# A minibinder against a plasmid stabilization system protein from Planctomycetota

Target sequence: MDYKLIWSPDALTDIEAIGDYISRDSAFYAESTVLKIYESPQSLVNFPKQGRVIPEIGNQNIRELFVFQYRIIYEIKCDEIHILTVIHGKRLLERDQI

Starting binder sequence: EDIKDEAKKMVKKMKKLLKKMLKDSKLSEEIQIKIEIAIQQLDLVLEAIYALDEIELDEEELKRTDENYQELMEEMIEFIKKIIKEVAEDQ

The two are predicted to dock like this:
Amino acid sequence: MDYKLIWSPDALTDIEAIGDYISRDSAFYAESTVLKIYESPQSLVNFPKQGRVIPEIGNQNIRELFVFQYRIIYEIKCDEIHILTVIHGKRLLERDQI
Amino acid sequence: EDIKDEAKKMVKKMKKLLKKMLKDSKLSEEIQIKIEIAIQQLDLVLEAIYALDEIELDEEELKRTDENYQELMEEMIEFIKKIIKEVAEDQ
């Protein structure tokens, strides 16, 4: 099955905010971090179960992939992988973010 | 016997196998590109495993991570079976 990777607008906004935050200290680090977060989920197209199930959600199709100290929250929907949000690894995930 | 170490080893073995297939087999451009993409995706998988190494996990998180790596290894086995079949059919 060929999965299609889809970035939600919220997730793209999250990456942009992460980049802006890091840019206060280093424009180069901000750029490389944003790129890494954006590129990392591409492997989910072939390995959709690579990320961990999020226990507070309790849905086998809603999982998280770690990149640096960030959590990429995604959902497996039929033949699509939806990137829902990107949060810092220690933040609590709220239902309205998915 | 760490499940995370087994997953890392499996990724590395699959990469070696795919690279050997590129070198030893006369492949169509389409199949060659698929294998090259798969190698790149396996690099991303390995990087994600290493990223989790940098995070301190409690006992429940470790158990959840182990279960997930078992699922990932199953996915990787099915993935390599599909590639082997496509290469064989291309010959």

The target is a plasmid stabilization system protein from Planctomycetota. The site considered here includes a helical stretch from target K36 to N46, a loop running from target F47 to Q60, and a strand carrying target R63, L65 and F66. The binder is a helical protein of 91 residues, and its starting sequence has no reliably predicted position on the target.

Every structure, contact and binding outcome described here is computed, and none is measured. In each round a script mutates the current lead, which is the best design so far, and the variant is compared with that lead. Residues belong to the binder unless identified as the target's.

## Helices 2 and 3 of the binder and their connecting loop

Round 1 changes V to T at position 45 in helix 2, replacing a methyl group with a hydroxyl. Because the starting design has no settled placement, no contacts can be assigned to V45. The variant is predicted to bind more weakly. Its placement is also uncertain, so contacts cannot explain the result.

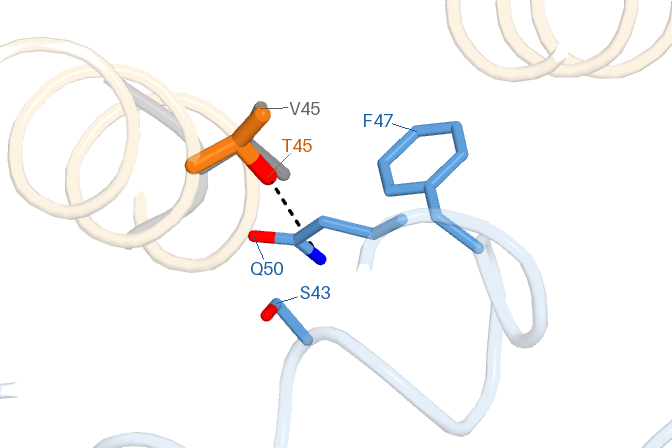
V to T at binder position 45, with the old side chain in gray, the new one in orange, and target S43, F47 and Q50 in blue. In every panel, a dashed line is a polar contact in that particular model; the description keeps to bonds found in a majority of the models.

Round 2 changes N to Y at position 68 in helix 3, where the asparagine has no assignable partner. Predicted affinity falls. The complex remains ill defined, and it is only a conjecture that the aromatic ring is too bulky for this position.

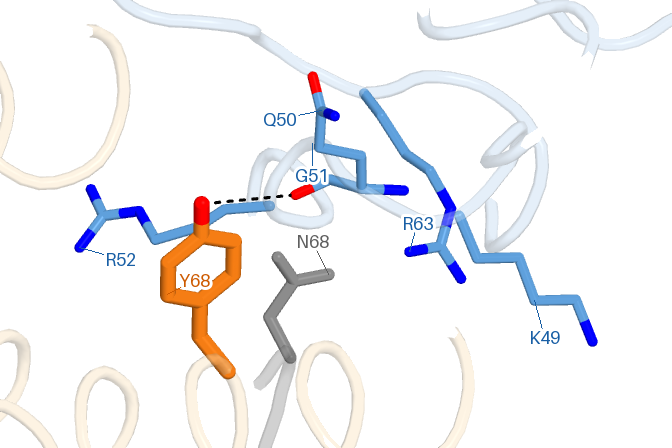
N to Y at binder position 68, with target K49, Q50, G51, R52 and R63.

Round 3 changes L to M at position 72, a turn further along helix 3 and likewise without defined contacts. Predicted binding is weaker. Exchanging a branched hydrophobic side chain for a more flexible one yields no dependable complex from which to read a cause.

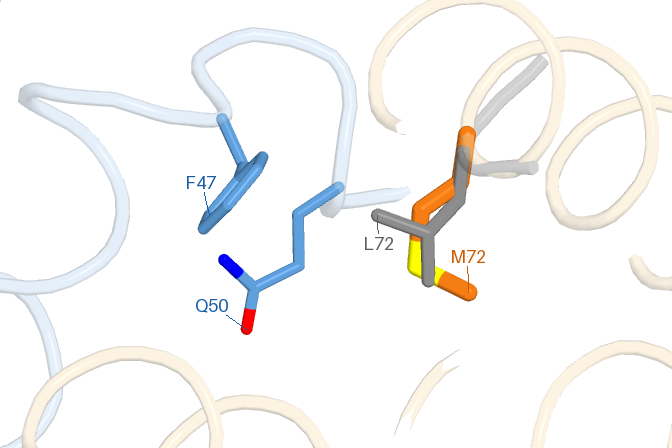
L to M at binder position 72, with target F47 and Q50.

Round 4 changes L to F at position 57, in the loop between helices 2 and 3, where the leucine's partners are unknown. Predicted affinity is essentially unchanged. The larger side chain does not settle the binder on the target, and the mutation is not kept.

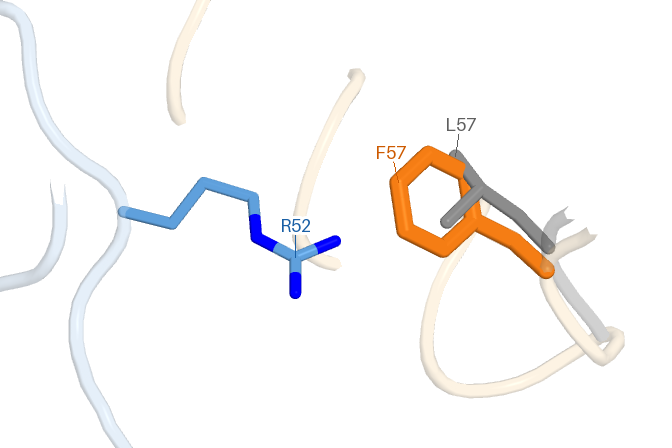
L to F at binder position 57, with target R52.

Round 5 changes M to A at position 76, another helix 3 residue with no established contacts. By the model, this variant is less likely to bind. Removing most of a hydrophobic side chain could loosen packing, but there is no reliable complex against which to check that idea. The starting design remains the current lead.

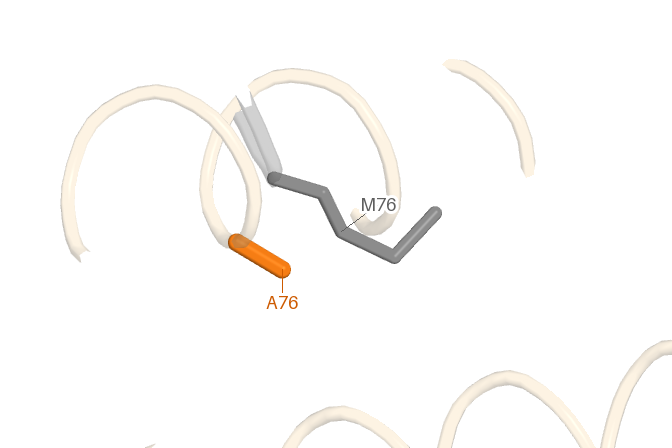
M to A at binder position 76, with the old binder superimposed on the new pose and no target residue near enough to be drawn.

Round 6 changes N to A at position 68, where the asparagine still has no defined partner. The variant is predicted to bind more tightly and becomes the current lead. The binder now takes a well-defined position, with A68 packed against target R52. Together with the tyrosine of round 2, this suggests that a small side chain here lets helix 3 approach the target loop closely.

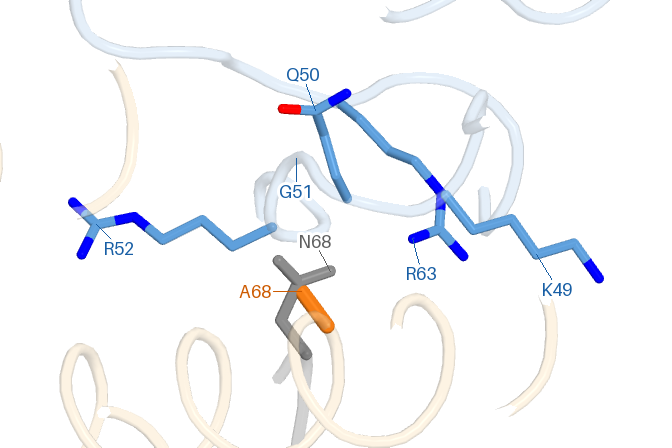
N to A at binder position 68, with target K49, Q50, G51, R52 and R63.

## The target loop from F47 to P55

Round 7 changes T to A at position 65 in helix 3, where the threonine forms a hydrogen bond with target R52. Predicted affinity falls sharply, and the binder can no longer be placed with confidence. Alanine lacks the hydroxyl, so loss of the hydrogen bond is a likely cause.

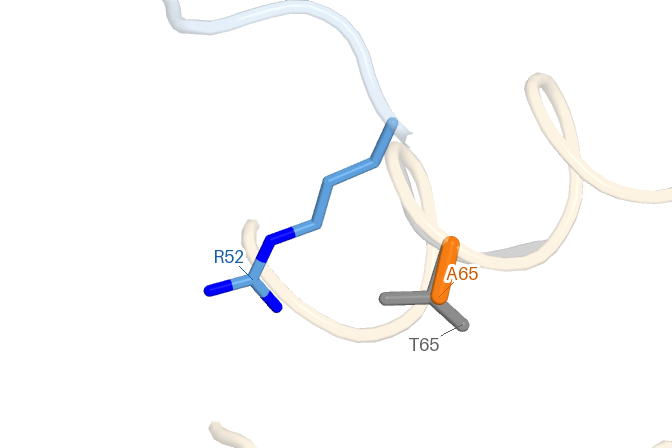
T to A at binder position 65, with the variant superimposed on the earlier design's pose beside target R52.

Round 8 changes F to G at position 79 in helix 3, whose ring rests against target N46 and F47. Predicted binding is much weaker, with no clear binding orientation. Glycine removes the whole side chain and also tends to destabilize helices, and either effect could contribute.

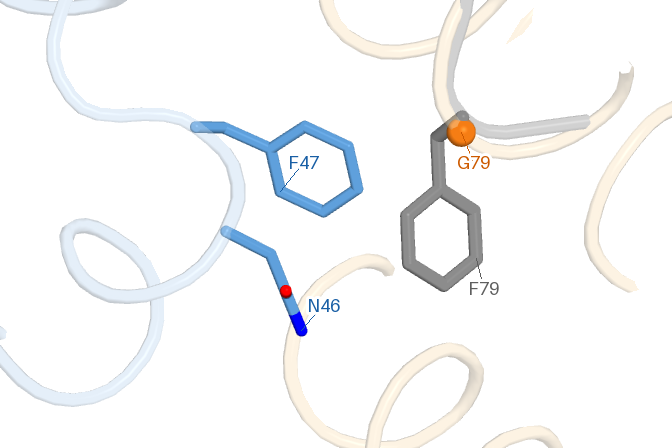
F to G at binder position 79, with the variant overlaid on the earlier design's pose beside target N46 and F47.

Round 9 changes T to W at position 65, again replacing the hydrogen-bond partner of target R52. The variant is far less likely to bind, by the model, and its placement becomes uncertain. Since neither a smaller nor a much larger residue substitutes for threonine, the position appears to favor a compact side chain that can accept a hydrogen bond from the arginine.

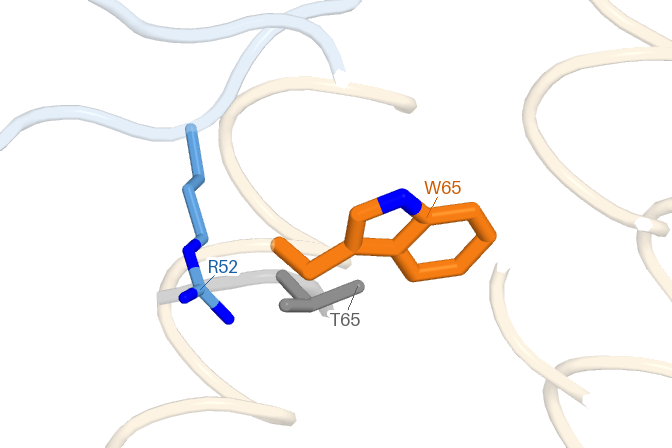
T to W at binder position 65, with the variant superimposed on the earlier design's pose beside target R52.

Round 10 changes L to Q at position 42 in helix 2, where the leucine lies against target F47. Predicted affinity is much lower, and no reliable complex emerges. A polar amide is probably a poor replacement for hydrocarbon next to this aromatic ring.

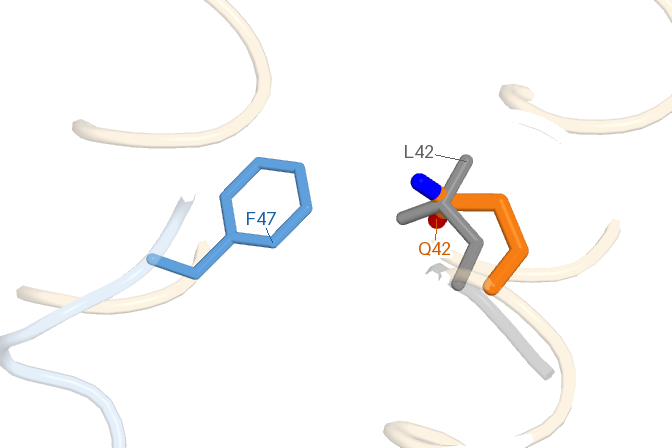
L to Q at binder position 42, with the variant overlaid on the earlier design's pose beside target F47.

Round 11 makes two mutations in helix 3, R to K at position 64 and E to D at position 75. R64 contacts target R52 and P55, while E75 lies along target F47, P48 and K49 and hydrogen bonds to the backbone of that lysine. The variant is predicted to bind far more weakly and loses its defined placement. Both charges are preserved, which points to side-chain length or shape. The shorter aspartate might not reach the target backbone, but the two mutations cannot be judged separately.

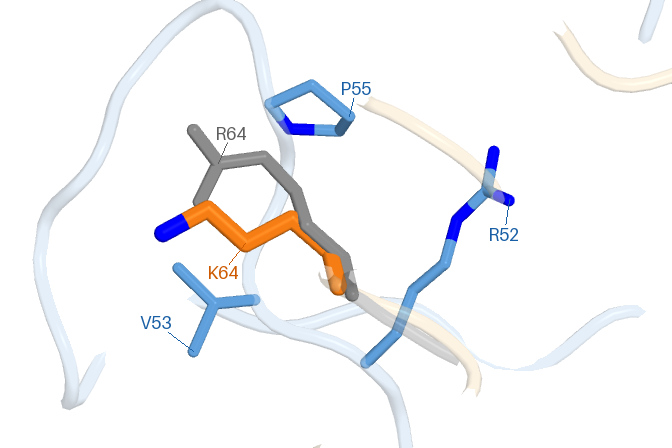
R to K at binder position 64, with target R52, V53 and P55.

Round 12 changes F to L at position 79, the residue that meets target N46 and F47. Predicted affinity falls steeply, and the binding geometry is unresolved. Hydrophobic character alone seems insufficient here, perhaps because leucine lacks the reach and flat face of the ring. The design from round 6 remains the current lead.

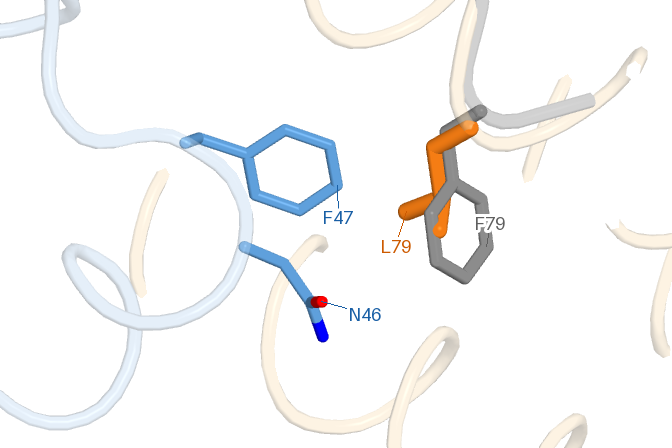
F to L at binder position 79, with the variant superimposed on the earlier design's pose beside target N46 and F47.

## The target helix, the strand and the surroundings of F47

Round 13 changes A to N at position 48 in helix 2, where the alanine touches target L65. Predicted binding is stronger, and the mutation is carried forward. N48 keeps that contact and adds hydrogen bonds to target S40 and Q50. Elsewhere, L44 comes to rest on target S40, while V45 loses contact with target F47. The amide probably helps by engaging polar groups that a methyl group cannot.

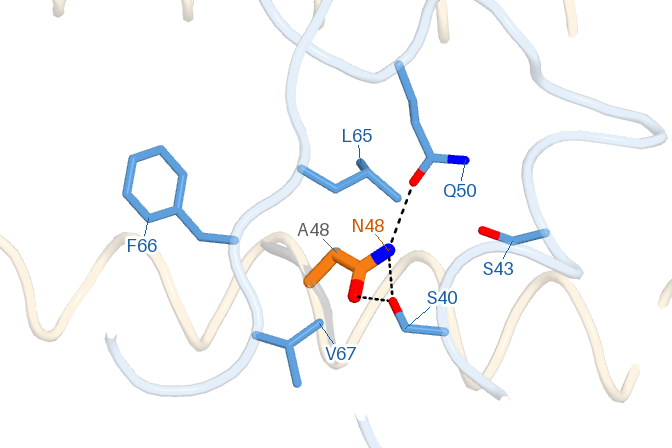
A to N at binder position 48, with target S40, S43, Q50, L65, F66 and V67.

Round 14 changes F to E at position 79, which still contacts target N46 and F47 in the current lead. Predicted affinity is far lower. The binder keeps a defined placement, with E79 touching target F47 but no longer target N46. V45 regains target F47, and L44 loses target S40. A charge beside the aromatic ring is probably costly, and the glycine, leucine and glutamate variants together suggest that the phenylalanine ring itself matters.

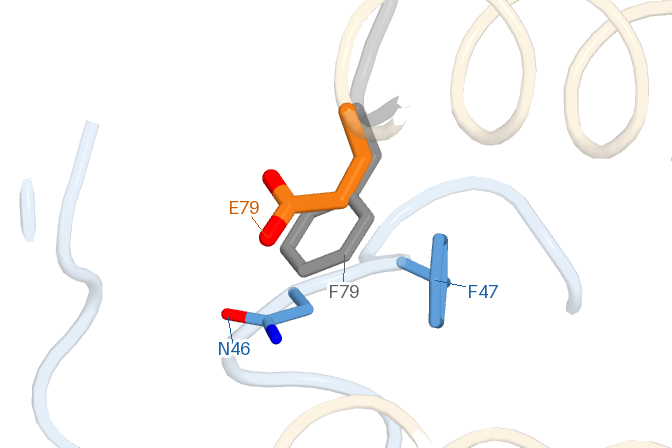
F to E at binder position 79, with target N46 and F47.

Round 15 combines N to D at position 48 with E to Q at position 61 in helix 3. N48 hydrogen bonds to target S40 and Q50 and touches target L65, while E61 packs against target R52 and forms a salt bridge with it. By the model, the variant is much less likely to bind, and it has no dependable placement. Aspartate lacks the amide's hydrogen-bond donor, and glutamine lacks the charge for a salt bridge. Either loss, or both, could be responsible.

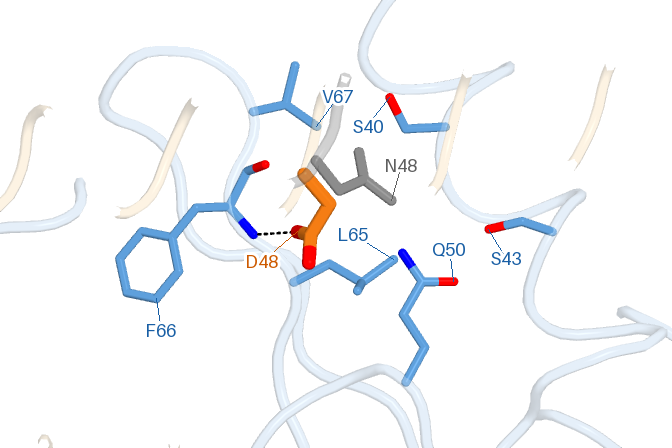
N to D at binder position 48, with target S40, S43, Q50, L65, F66 and V67.

Round 16 changes A to V at position 38 in helix 2, where the alanine makes no consistent contact with the target. Predicted affinity rises, and the variant becomes the current lead. V38 reaches target F47, so its added methyl groups plausibly extend the hydrophobic cover around that ring.

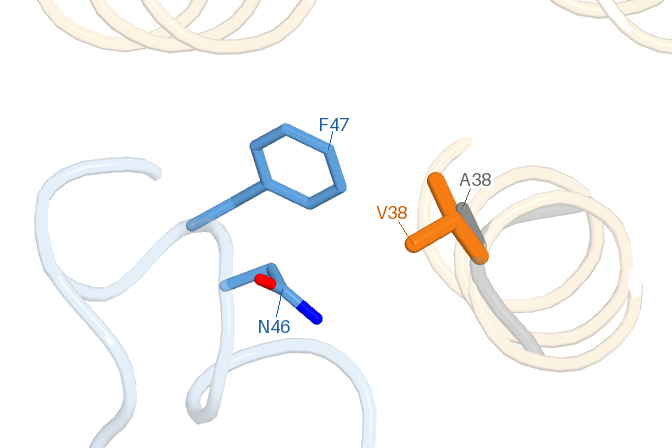
A to V at binder position 38, with target N46 and F47.

## Helices 3 and 1 of the binder

Round 17 pairs R to Y at position 64 with M to L at position 76. R64 contacts target R52 and P55 and hydrogen bonds to the backbone of target V53, with its positive charge close to that of target R52. M76 lies against target F47. The variant is predicted to bind more tightly, and both mutations are kept.

Y64 packs against target V53 and P55, and L76 maintains the contact with target F47. F79 also makes contact with that ring, while M14 ceases to touch it. Relief of repulsion between the two arginines may outweigh the lost hydrogen bond, but leucine could also fit better than methionine, and neither mutation is tested alone.

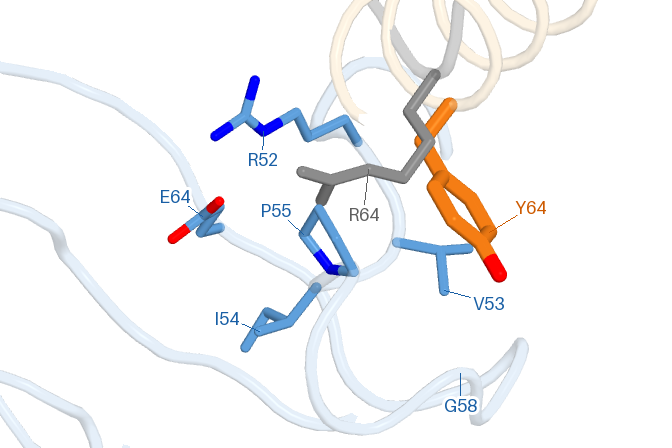
R to Y at binder position 64, with target R52, V53, I54, P55, G58 and E64.

Round 18 combines M to V at position 14 in helix 1 with K to E at position 81 in helix 3. Neither residue has a persistent contact with the target in the current lead. Predicted affinity is higher, and both mutations are retained. V14 and E81 also lack persistent contacts, so the interface does not explain the gain. An effect on the binder's own packing or overall charge is possible.

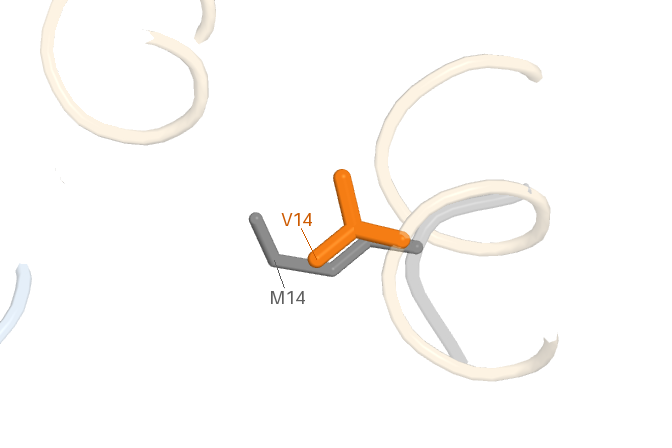
M to V at binder position 14, with no target residue near enough to be drawn.

## The whole interface

The lead after round 18 is the best design overall, and its predicted binding is far stronger than that of the starting sequence. It carries V14, V38, N48, Y64, A68, L76 and E81, and its interface is modelled with confidence.

Final binder sequence: EDIKDEAKKMVKKVKKLLKKMLKDSKLSEEIQIKIEIVIQQLDLVLENIYALDEIELDEEELKYTDEAYQELMEELIEFIEKIIKEVAEDQ

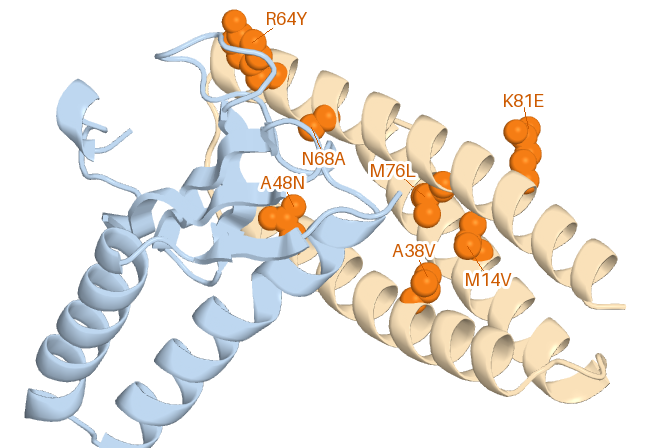
The final complex, with the target in pale blue, the binder in pale orange, and side chains that differ from the start as orange spheres.

The predictions favor a hydrophobic surround for target F47, supplied by V38 and L42 from helix 2 and by L72, L76 and F79 from helix 3. Phenylalanine is preferred at position 79 over every alternative tried. Beside this patch, E75 hydrogen bonds to the backbone of target K49, and E71 forms a salt bridge with target R63.

Around target R52, the favored arrangement is an acidic side chain at position 61, a compact hydrogen-bond partner at position 65 and a small residue at position 68. Nearby, the uncharged Y64 covers target V53 and P55. The evidence for positions 61, 64 and 75 is less direct, because each changes only alongside another mutation.

Along the target helix and strand, the predictions favor a neutral amide at position 48. In the final model N48 touches target L65 and hydrogen bonds to the backbone of target F66, so its polar partners vary between designs. Q41 hydrogen bonds to target N46 and the backbone of target Q42, L44 rests on target S40 and S43, and E47 pairs with target K36. A51, L52 and I55 cover target F66. Apart from position 48, these residues are not probed by mutation.

The predictions argue against bulk at positions 65 and 68, removal of the hydroxyl at position 65, a polar residue at position 42 and loss of the ring at position 79. Overall, they favor a binder that encloses target F47 in nonpolar side chains and meets target R52 with close packing, a hydrogen bond and an opposite charge.